Review of a minibinder against celery non-specific lipid-transfer protein

The target was the non-specific lipid-transfer protein of celery (Apium graveolens). Its site was a mostly helical, glycine-rich surface with hydrophobic patches and several lysines. Because glycine has no side chain, such a surface leaves backbone within a binder's reach.

Target sequence: LTCGQVTGKLGGCLGYLKGGGYPSPACCGGVKGLNSLAKTPADRKQACACLKTLAGSVKGINYGAASALPGKCGIRIPYPISPSTDCSRVN

Starting binder, 65 residues: SLEELREEVRQTIEGMREVREVIREAEEDGDEIATRKLKKLFTEQQEKFKELLRELRAEEIRHNQ

Predicted structure:
């Protein structure tokens, strides 16, 4: 599991994360794909670290939109998209 | 399945377009560190996209046999 795979799955969410509103089908499909890709606790910790790097590198992320994303897609995400996430607590 | 691969390709293309736009914004802002990190992530994304296209091509061939 690489950060290229992780960012590839969530790249379609960047517009929503910056502008709010409602996530596109590409965004929600990417979230679902990421959950399928990250099958083990180690994968999920790695995905968390990758998202943390992405969040720290992208200007203007609305973290309220980020926290609402799982609910709007109807999908559970075991880790938030935030530069401050404690990935050691992700299982 | 062929349709799942086609959908994944479409989603990846959209994602790559959005990542490229964020890179452009970082370059415009003169944020050299963010630009470098995002370009590295984009390069990894491009390599995974190439792999995905190969998978799609192989599945298309099998579907037509």
């Amino acid at each position: 599991l690489t950060c290229g795979q992780v960012t590839g799955k969530l790249g379609g969410c960047l517009g929503y994360l910056k502008g709010g509103g409602y996530p596109s089908p590409a965004c929600c499909g990417g979230v679902k794909g990421l959950n399928s890709l990250a099958k083990t606790p180690a994968d999920r910790k790695q995905a968390c670290a990758c998202l943390k790097t992405l969040a720290g590198s992208v200007k203007g992320i609305n973290y309220g939109a980020a926290s609402a994303l799982p609910g709007k897609c109807g999908i559970r995400i075991p880790y938030p998209i935030s530069p401050s996430t404690d990935c050691s607590r992700v299982n | 399945s062929l349709e799942e691969l086609r959908e994944e390709v479409r989603q990846t293309i959209e994602g790559m377009r959005e990542v490229r736009e964020v890179i452009r914004e970082a370059e415009e802002d003169g944020d050299e560190i963010a630009t470098r990190k995002l370009k590295k992530l984009f390069t990894e994304q491009q390599e995974k996209f190439k792999e995905l296209l190969r998978e799609l091509r192989a599945e298309e061939i099998r579907h037509n046999q």

The binder began with two helices against the site. On helix 1, E8, E25 and D29 formed salt bridges with target K9, K18 and K59, respectively, while E18, V19 and V22 gathered around target L14. Helix 2 ran past target S57, C3, G4, Q5, T7 and G8.

Every structure and every effect on binding described here was computed by a predictive model, and none was measured. Each variant was made from, and compared with, the best design up to that point, called the reference.

1. The K48L variant was predicted to bind about as strongly as the reference. On helix 2, lysine had rested against target Q5, and leucine did the same. The positive charge therefore seemed to contribute little there, and the edit was not kept.

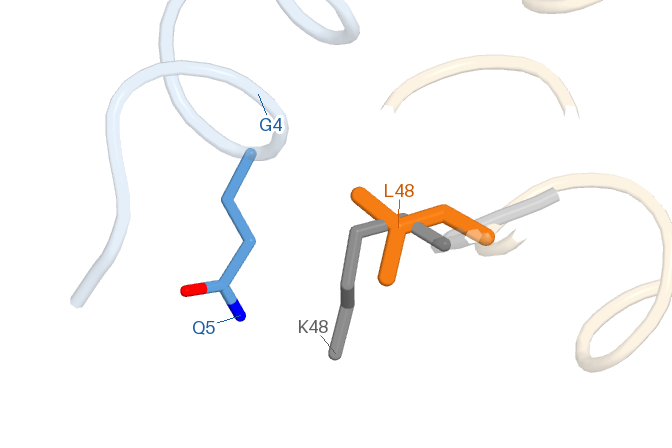
K48L beside target G4 and Q5, with the old side chain in gray, the new one in orange and target residues in blue. Each close-up shows one of several predicted models, with close polar atoms joined by dashes; only those that persist from model to model count as bonds in the text.

2. Q11I made predicted binding stronger. This helix 1 position exchanged a contact with target A26 for one with G29. Elsewhere, binder V22 reached target K18, binder L41 moved from target T7 to L54, and binder Q45 gained a hydrogen bond to the target T7 backbone. Binder V19 and E44 lost their packing against target L14 and G4, respectively. A branched hydrophobic side chain may have suited the alanine and glycine patch better than an amide, although the wider adjustments could also have helped. The variant became the reference.

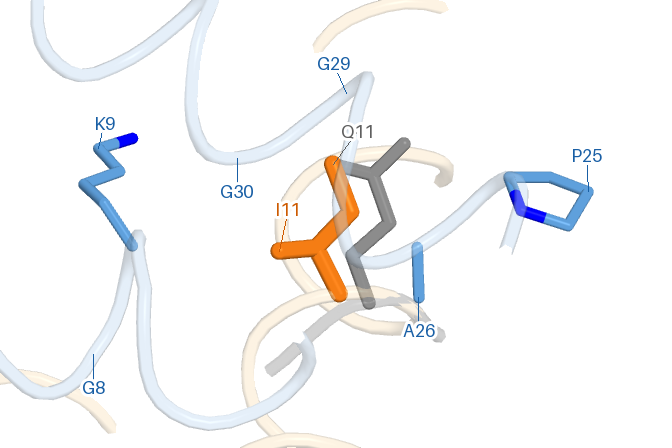
Q11I among target G8, K9, P25, A26, G29 and G30.

3. The expected effect of A34G on affinity was detrimental. The alanine on helix 2 had sat against target S57, which glycine only grazed, and binder E18 lost its packing against target L14. Removing the methyl group probably cost a close fit, and glycine may also have loosened the helix. A34 stayed.

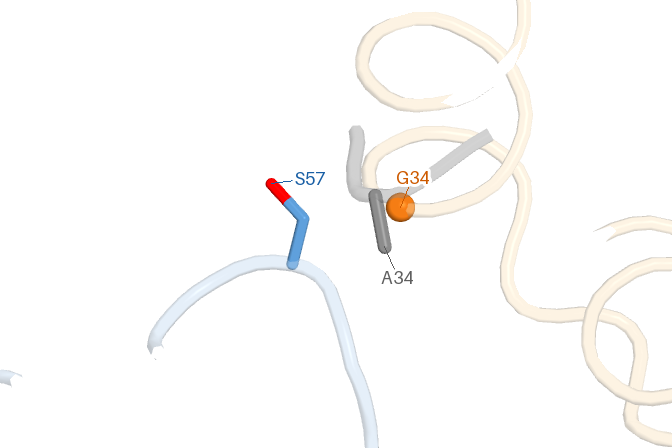
A34G next to target S57.

4. In the model, the E18S variant seemed to bind less strongly than the reference. The helix 1 glutamate had lain across target G12 and L14 and hydrogen-bonded to the backbone of L14 and G15. Serine still touched target L14 but bonded to the G11 backbone instead, and binder Q45 lost its bond to target T7. Serine was probably too short to reach the original partners, and it was dropped.

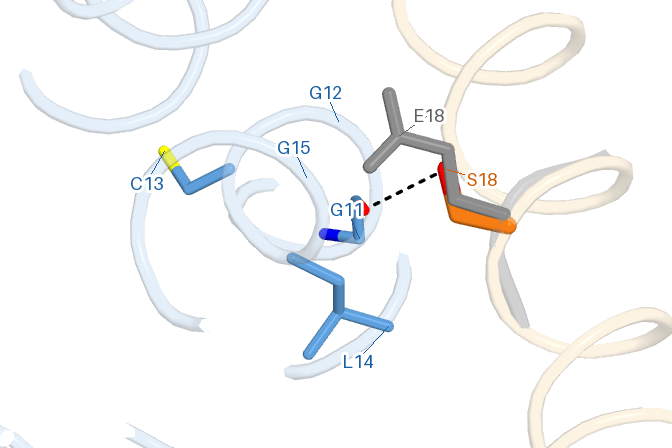
E18S against the target stretch from G11 to G15.

5. E8K+E18D+E25L made predicted binding much weaker. The variant could not be placed reliably on the target, so its contacts were unknown. These helix 1 edits put a positive charge opposite target K9, shortened the side chain that bonded to the target L14 and G15 backbone, and removed the partner of target K18. Any of them could have contributed, and none was kept.

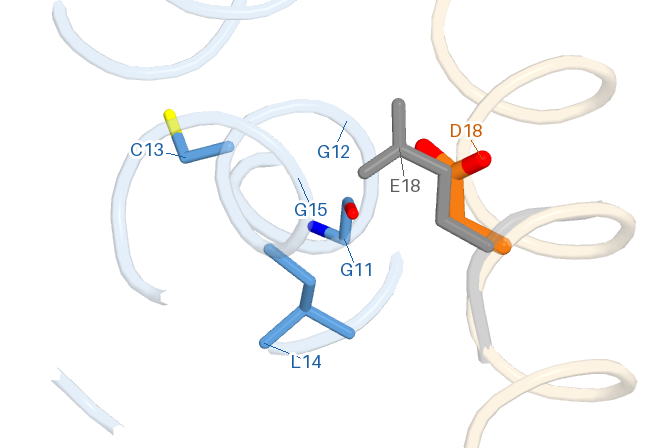
E18D near target G11 to G15, with the variant superimposed on the reference pose.

6. The computed effect of K48Y on affinity was strongly beneficial. In the reference, lysine touched target T2 and Q5. Tyrosine covered target G4, Q5 and G8 and hydrogen-bonded to K9. Binder I11 also gained contact with target K9, while binder E44 lost its bond to the target G4 backbone. Since leucine had made no difference earlier, hydrophobicity alone was an unlikely explanation. A flat ring lying over glycines, tipped with a hydroxyl, fitted the result better. The reference now carried Q11I+K48Y.

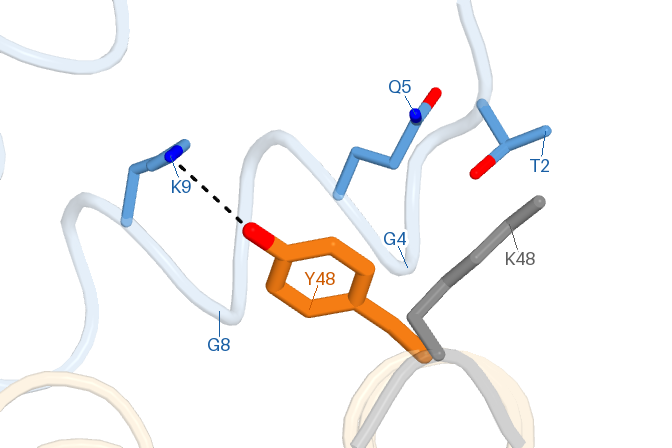
K48Y with target T2, G4, Q5, G8 and K9.

7. The D29Y variant appeared in the prediction to bind about as strongly as the reference. The helix 1 aspartate had formed a salt bridge with K59 in a target loop, and tyrosine leaned against that lysine instead. Either the new contact made up for the charge pair, or the pair mattered little. D29 was retained.

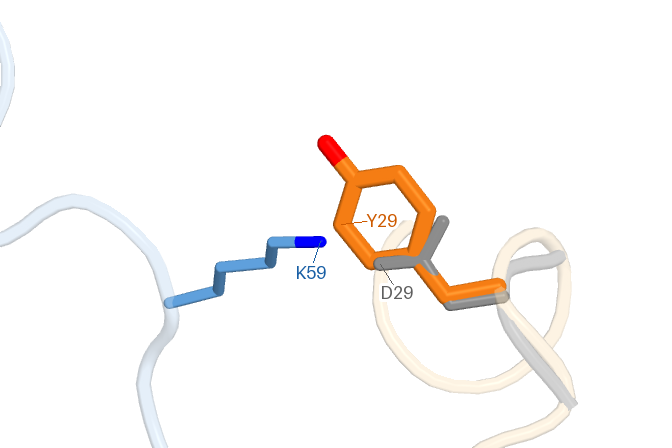
D29Y beside target K59.

8. E14D+A34L+E44I made modelled binding much weaker, and no dependable complex emerged. In the reference, binder E14 met target A26, binder A34 met target S57, and binder E44 only skimmed target C3 and G4. Leucine may have crowded the space that alanine filled, but the shorter acid or the branched isoleucine could equally have been responsible. The set was discarded.

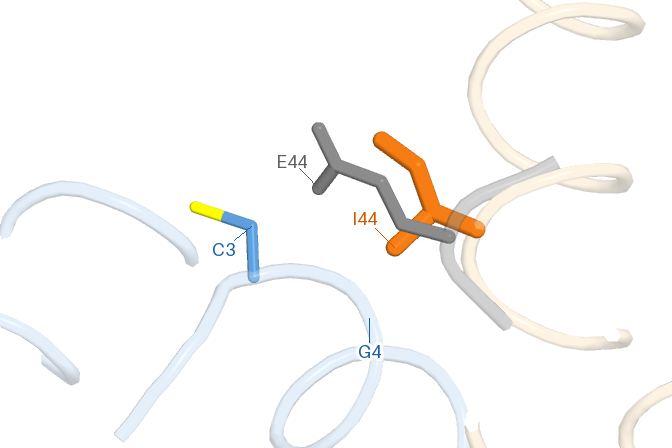
E44I near target C3 and G4.

9. The predicted effect of V22Y on affinity was severely detrimental. The helix 1 valine had nestled against target L14 and V58, whereas the tyrosine variant had no trustworthy placement. This single edit suggested that the hydrophobic patch had room for a compact side chain but not for a large ring. V22 stayed.

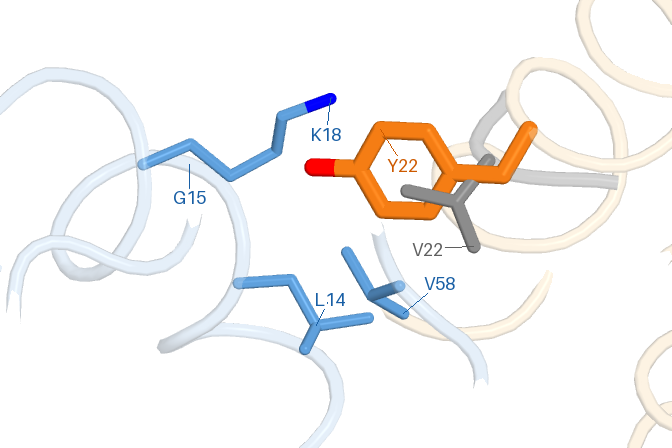
V22Y among target L14, G15, K18 and V58.

10. The L38Y+L41M+Y48Q variant was predicted to bind far less strongly than the reference, and its position on the target was uncertain. On helix 2, L38 had contacted target S57, L41 had met target C3 and L54, and Y48 had covered target G4, Q5 and G8. Losing the ring at 48 was a likely cost, but it could not be separated from the two leucine replacements. None was carried forward.

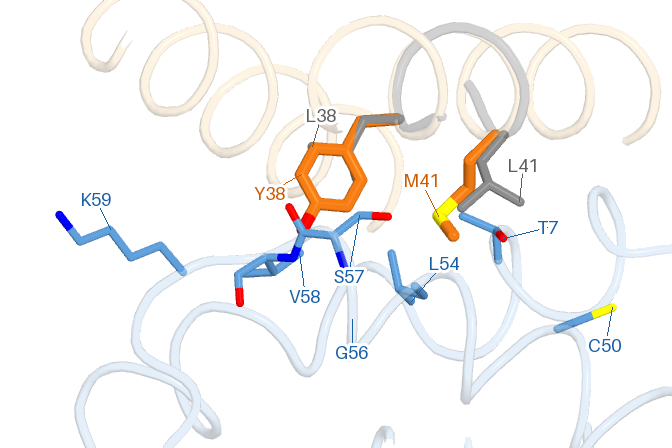
L38Y and L41M near target T7, C50, L54 and G56 to K59, with the variant superimposed on the reference pose.

11. D29T made essentially no difference to predicted binding. The salt bridge with target K59 disappeared, and threonine found no lasting contact in its place. Together with D29Y, this suggested that the bridge was dispensable. The reference was unchanged.

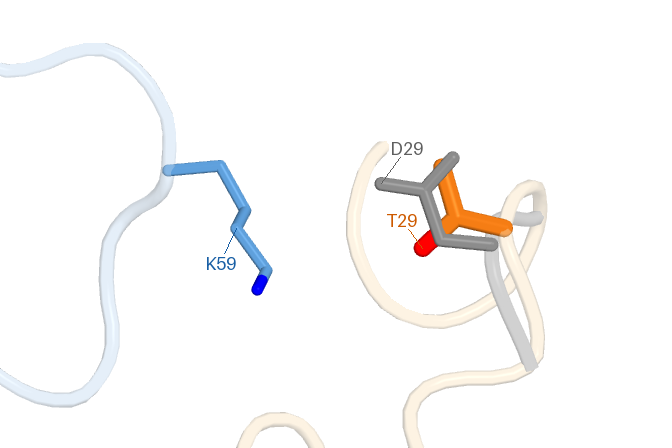
D29T beside target K59.

12. The expected effect of E18D+A34S+Y48Q on affinity was strongly detrimental. Binder D18 still touched target L14 but lost G12 and the backbone bonds to L14 and G15. Binder Q48 kept only target Q5, giving up G4, G8 and the bond to K9. Binder S34 preserved the contact with target S57, and binder E44 regained its bond to the target G4 backbone. The losses at 18 and 48 were the likeliest causes, in unknown proportion, and the variant was set aside.

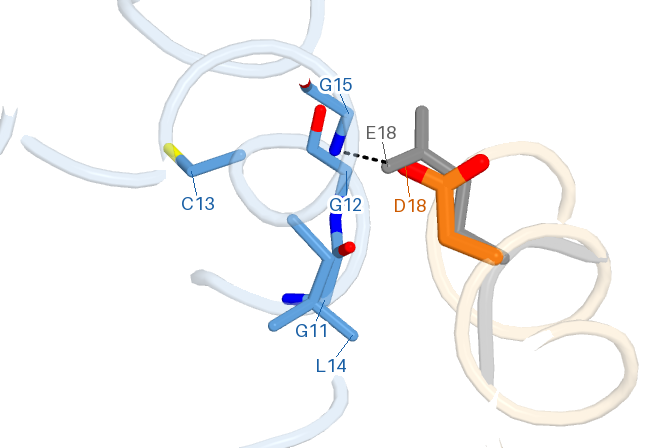
E18D against target G11 to G15.

13. The D29E variant seemed, as modelled, to bind about as strongly as the reference. The longer acid preserved the salt bridge with target K59, while binder I11 lost a contact with target A26. Position 29 again looked tolerant, and aspartate remained.

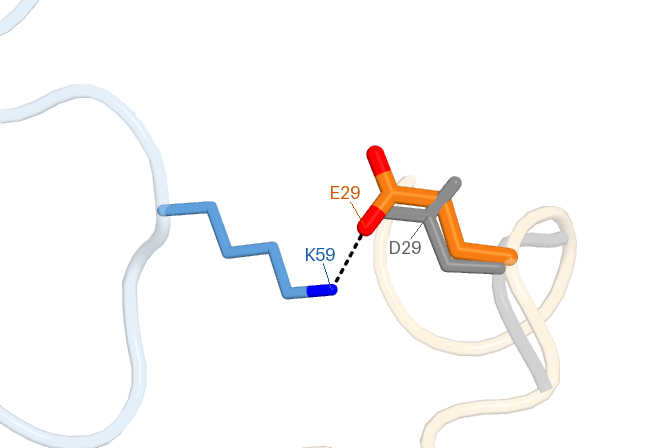
D29E beside target K59.

14. E8Q+T12Q+E44N made computed binding weaker. Binder Q8 lost the salt bridge and only brushed target K9, while binder N44 stayed marginal near target G4. On helix 1, Q12 lay against target G8 and bonded to its backbone, where threonine had hardly reached. Binder Y48 gained packing against target K9, but binder I11 lost target K9 and A26, and binder Q45 lost its bond to target T7. The losses apparently outweighed the new contacts, and the edits were dropped.

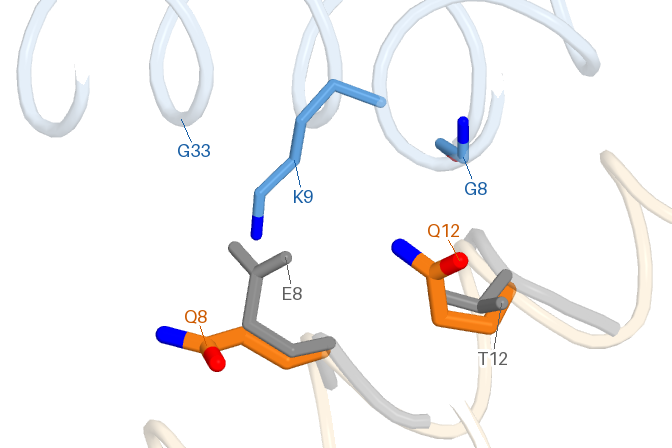
E8Q and T12Q with target G8, K9 and G33.

15. The modelled effect of E25Y+A34N+Y48L on affinity was heavily detrimental. Binder Y25 offered no stable contact in place of the bridge to target K18, binder N34 still met target S57, and binder L48 touched only target Q5. Binder I11, L41 and Q45 lost interactions with target K9, L54 and T7, respectively, although binder E44 regained its bond to target G4. Leucine had earlier only matched lysine at 48, so losing tyrosine probably explained part of the drop. The reference stood.

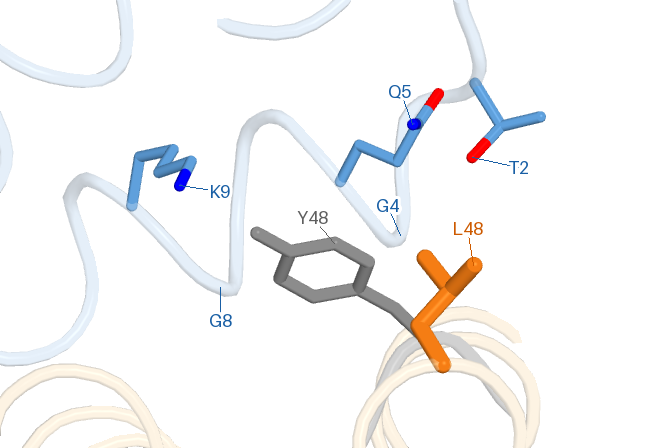
Y48L with target T2, G4, Q5, G8 and K9.

16. The G15H+V19M+Q45N variant was predicted to bind about as strongly as the reference. Two helix 1 positions that had scarcely met the target became engaged: H15 touched target T7, G8 and L10 and bonded to the T7 backbone, and M19 reached target L54. Binder N45 bonded to target T7 and the G4 backbone but lost glutamine's packing against T7 and G8. Alongside other gains near target G11, G12 and K59, binder I11 and E14 lost target A26, and I11 also lost target G29. Gains and losses may have cancelled, and the edits were not kept.

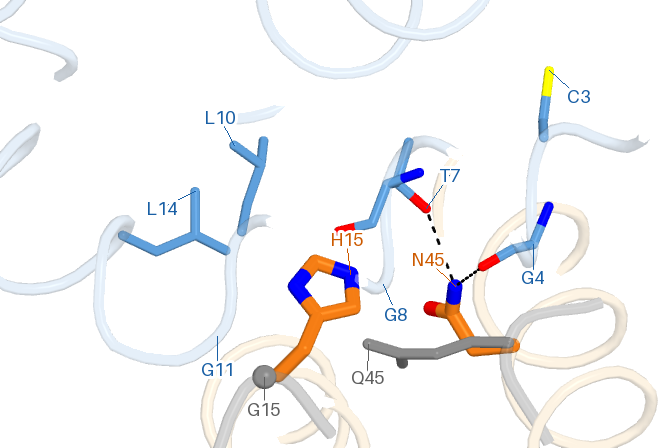
G15H and Q45N among target C3, G4, T7, G8, L10, G11 and L14.

17. E8T+E25T+Y48H made predicted binding weaker. The threonines gave up the salt bridges with target K9 and K18. Histidine kept target G4 and Q5 but lacked tyrosine's contact with G8 and bond to K9. Binder I11 and L41 also lost target A26 and C3, respectively. Both the missing charges and the smaller ring could have mattered, and the variant was discarded.

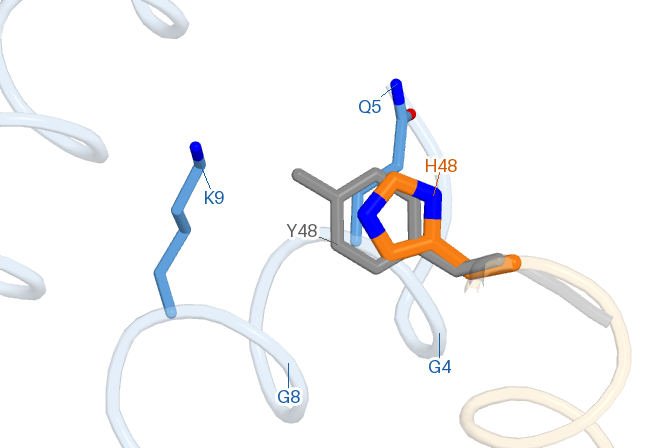
Y48H with target G4, Q5, G8 and K9.

18. The expected effect of E8D+E18Q+E59A on affinity was beneficial. Binder D8 maintained the salt bridge with target K9. Binder Q18 kept glutamate's contacts and added a hydrogen bond to the target G12 backbone. Binder position 59, on helix 2, had no persistent target contact before or after. An amide can donate hydrogen bonds as well as accept them, which plausibly suited the exposed backbone, but no variant isolated that edit. All three were carried forward.

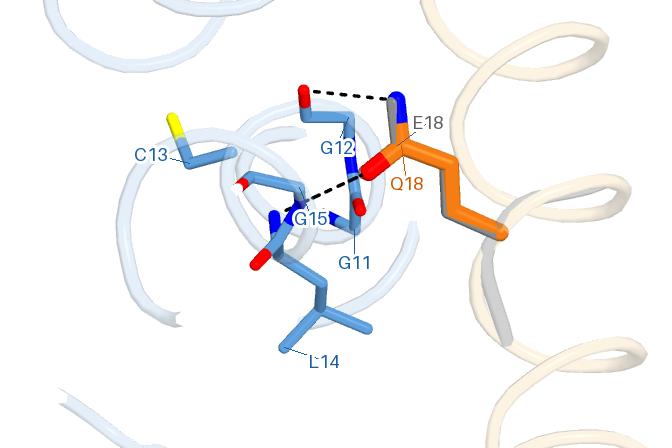
E18Q against target G11 to G15.

The best design overall carried E8D+Q11I+E18Q+K48Y+E59A. It was predicted to bind far more strongly than the start, with a confidently modelled interface.

Final sequence: SLEELREDVRITIEGMRQVREVIREAEEDGDEIATRKLKKLFTEQQEYFKELLRELRAAEIRHNQ

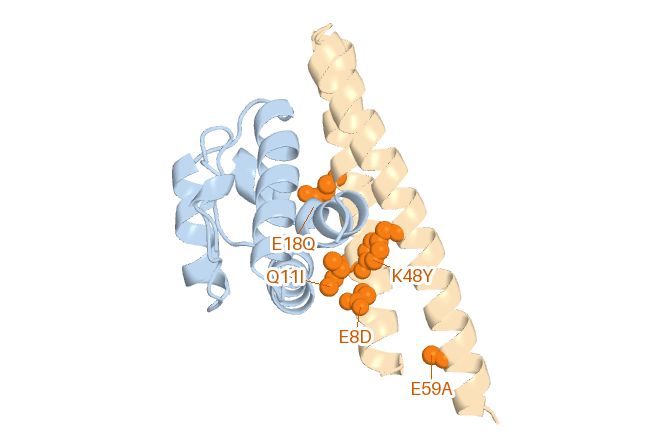
The whole final complex, with the target in pale blue, the binder in pale orange and side chains that differ from the start as orange spheres.

The predictions favored side chains that lay close over the target's glycines and bonded to its exposed backbone. The clearest preferences were tyrosine at binder position 48, covering target G4, Q5 and G8 and bonding to K9, and isoleucine at 11, against target K9, A26, G29 and G30. Binder position 18 did best with a polar side chain long enough to reach the target L14 and G15 backbone, either glutamate or, in the best design, glutamine. Compact nonpolar residues suited position 22, against target L14 and V58, and position 34, against target S57.

Acids at binder positions 8 and 25, opposite target K9 and K18, and leucines at 38 and 41 looked worth keeping, though that evidence came only from combined edits. Binder Q45 supplied a further backbone bond at target T7, while position 29 accepted every replacement tried. The predictions argued against a large ring at 22, glycine at 34, a shortened side chain at 18 and giving up tyrosine at 48, and they did not reward new contacts automatically when established ones were lost.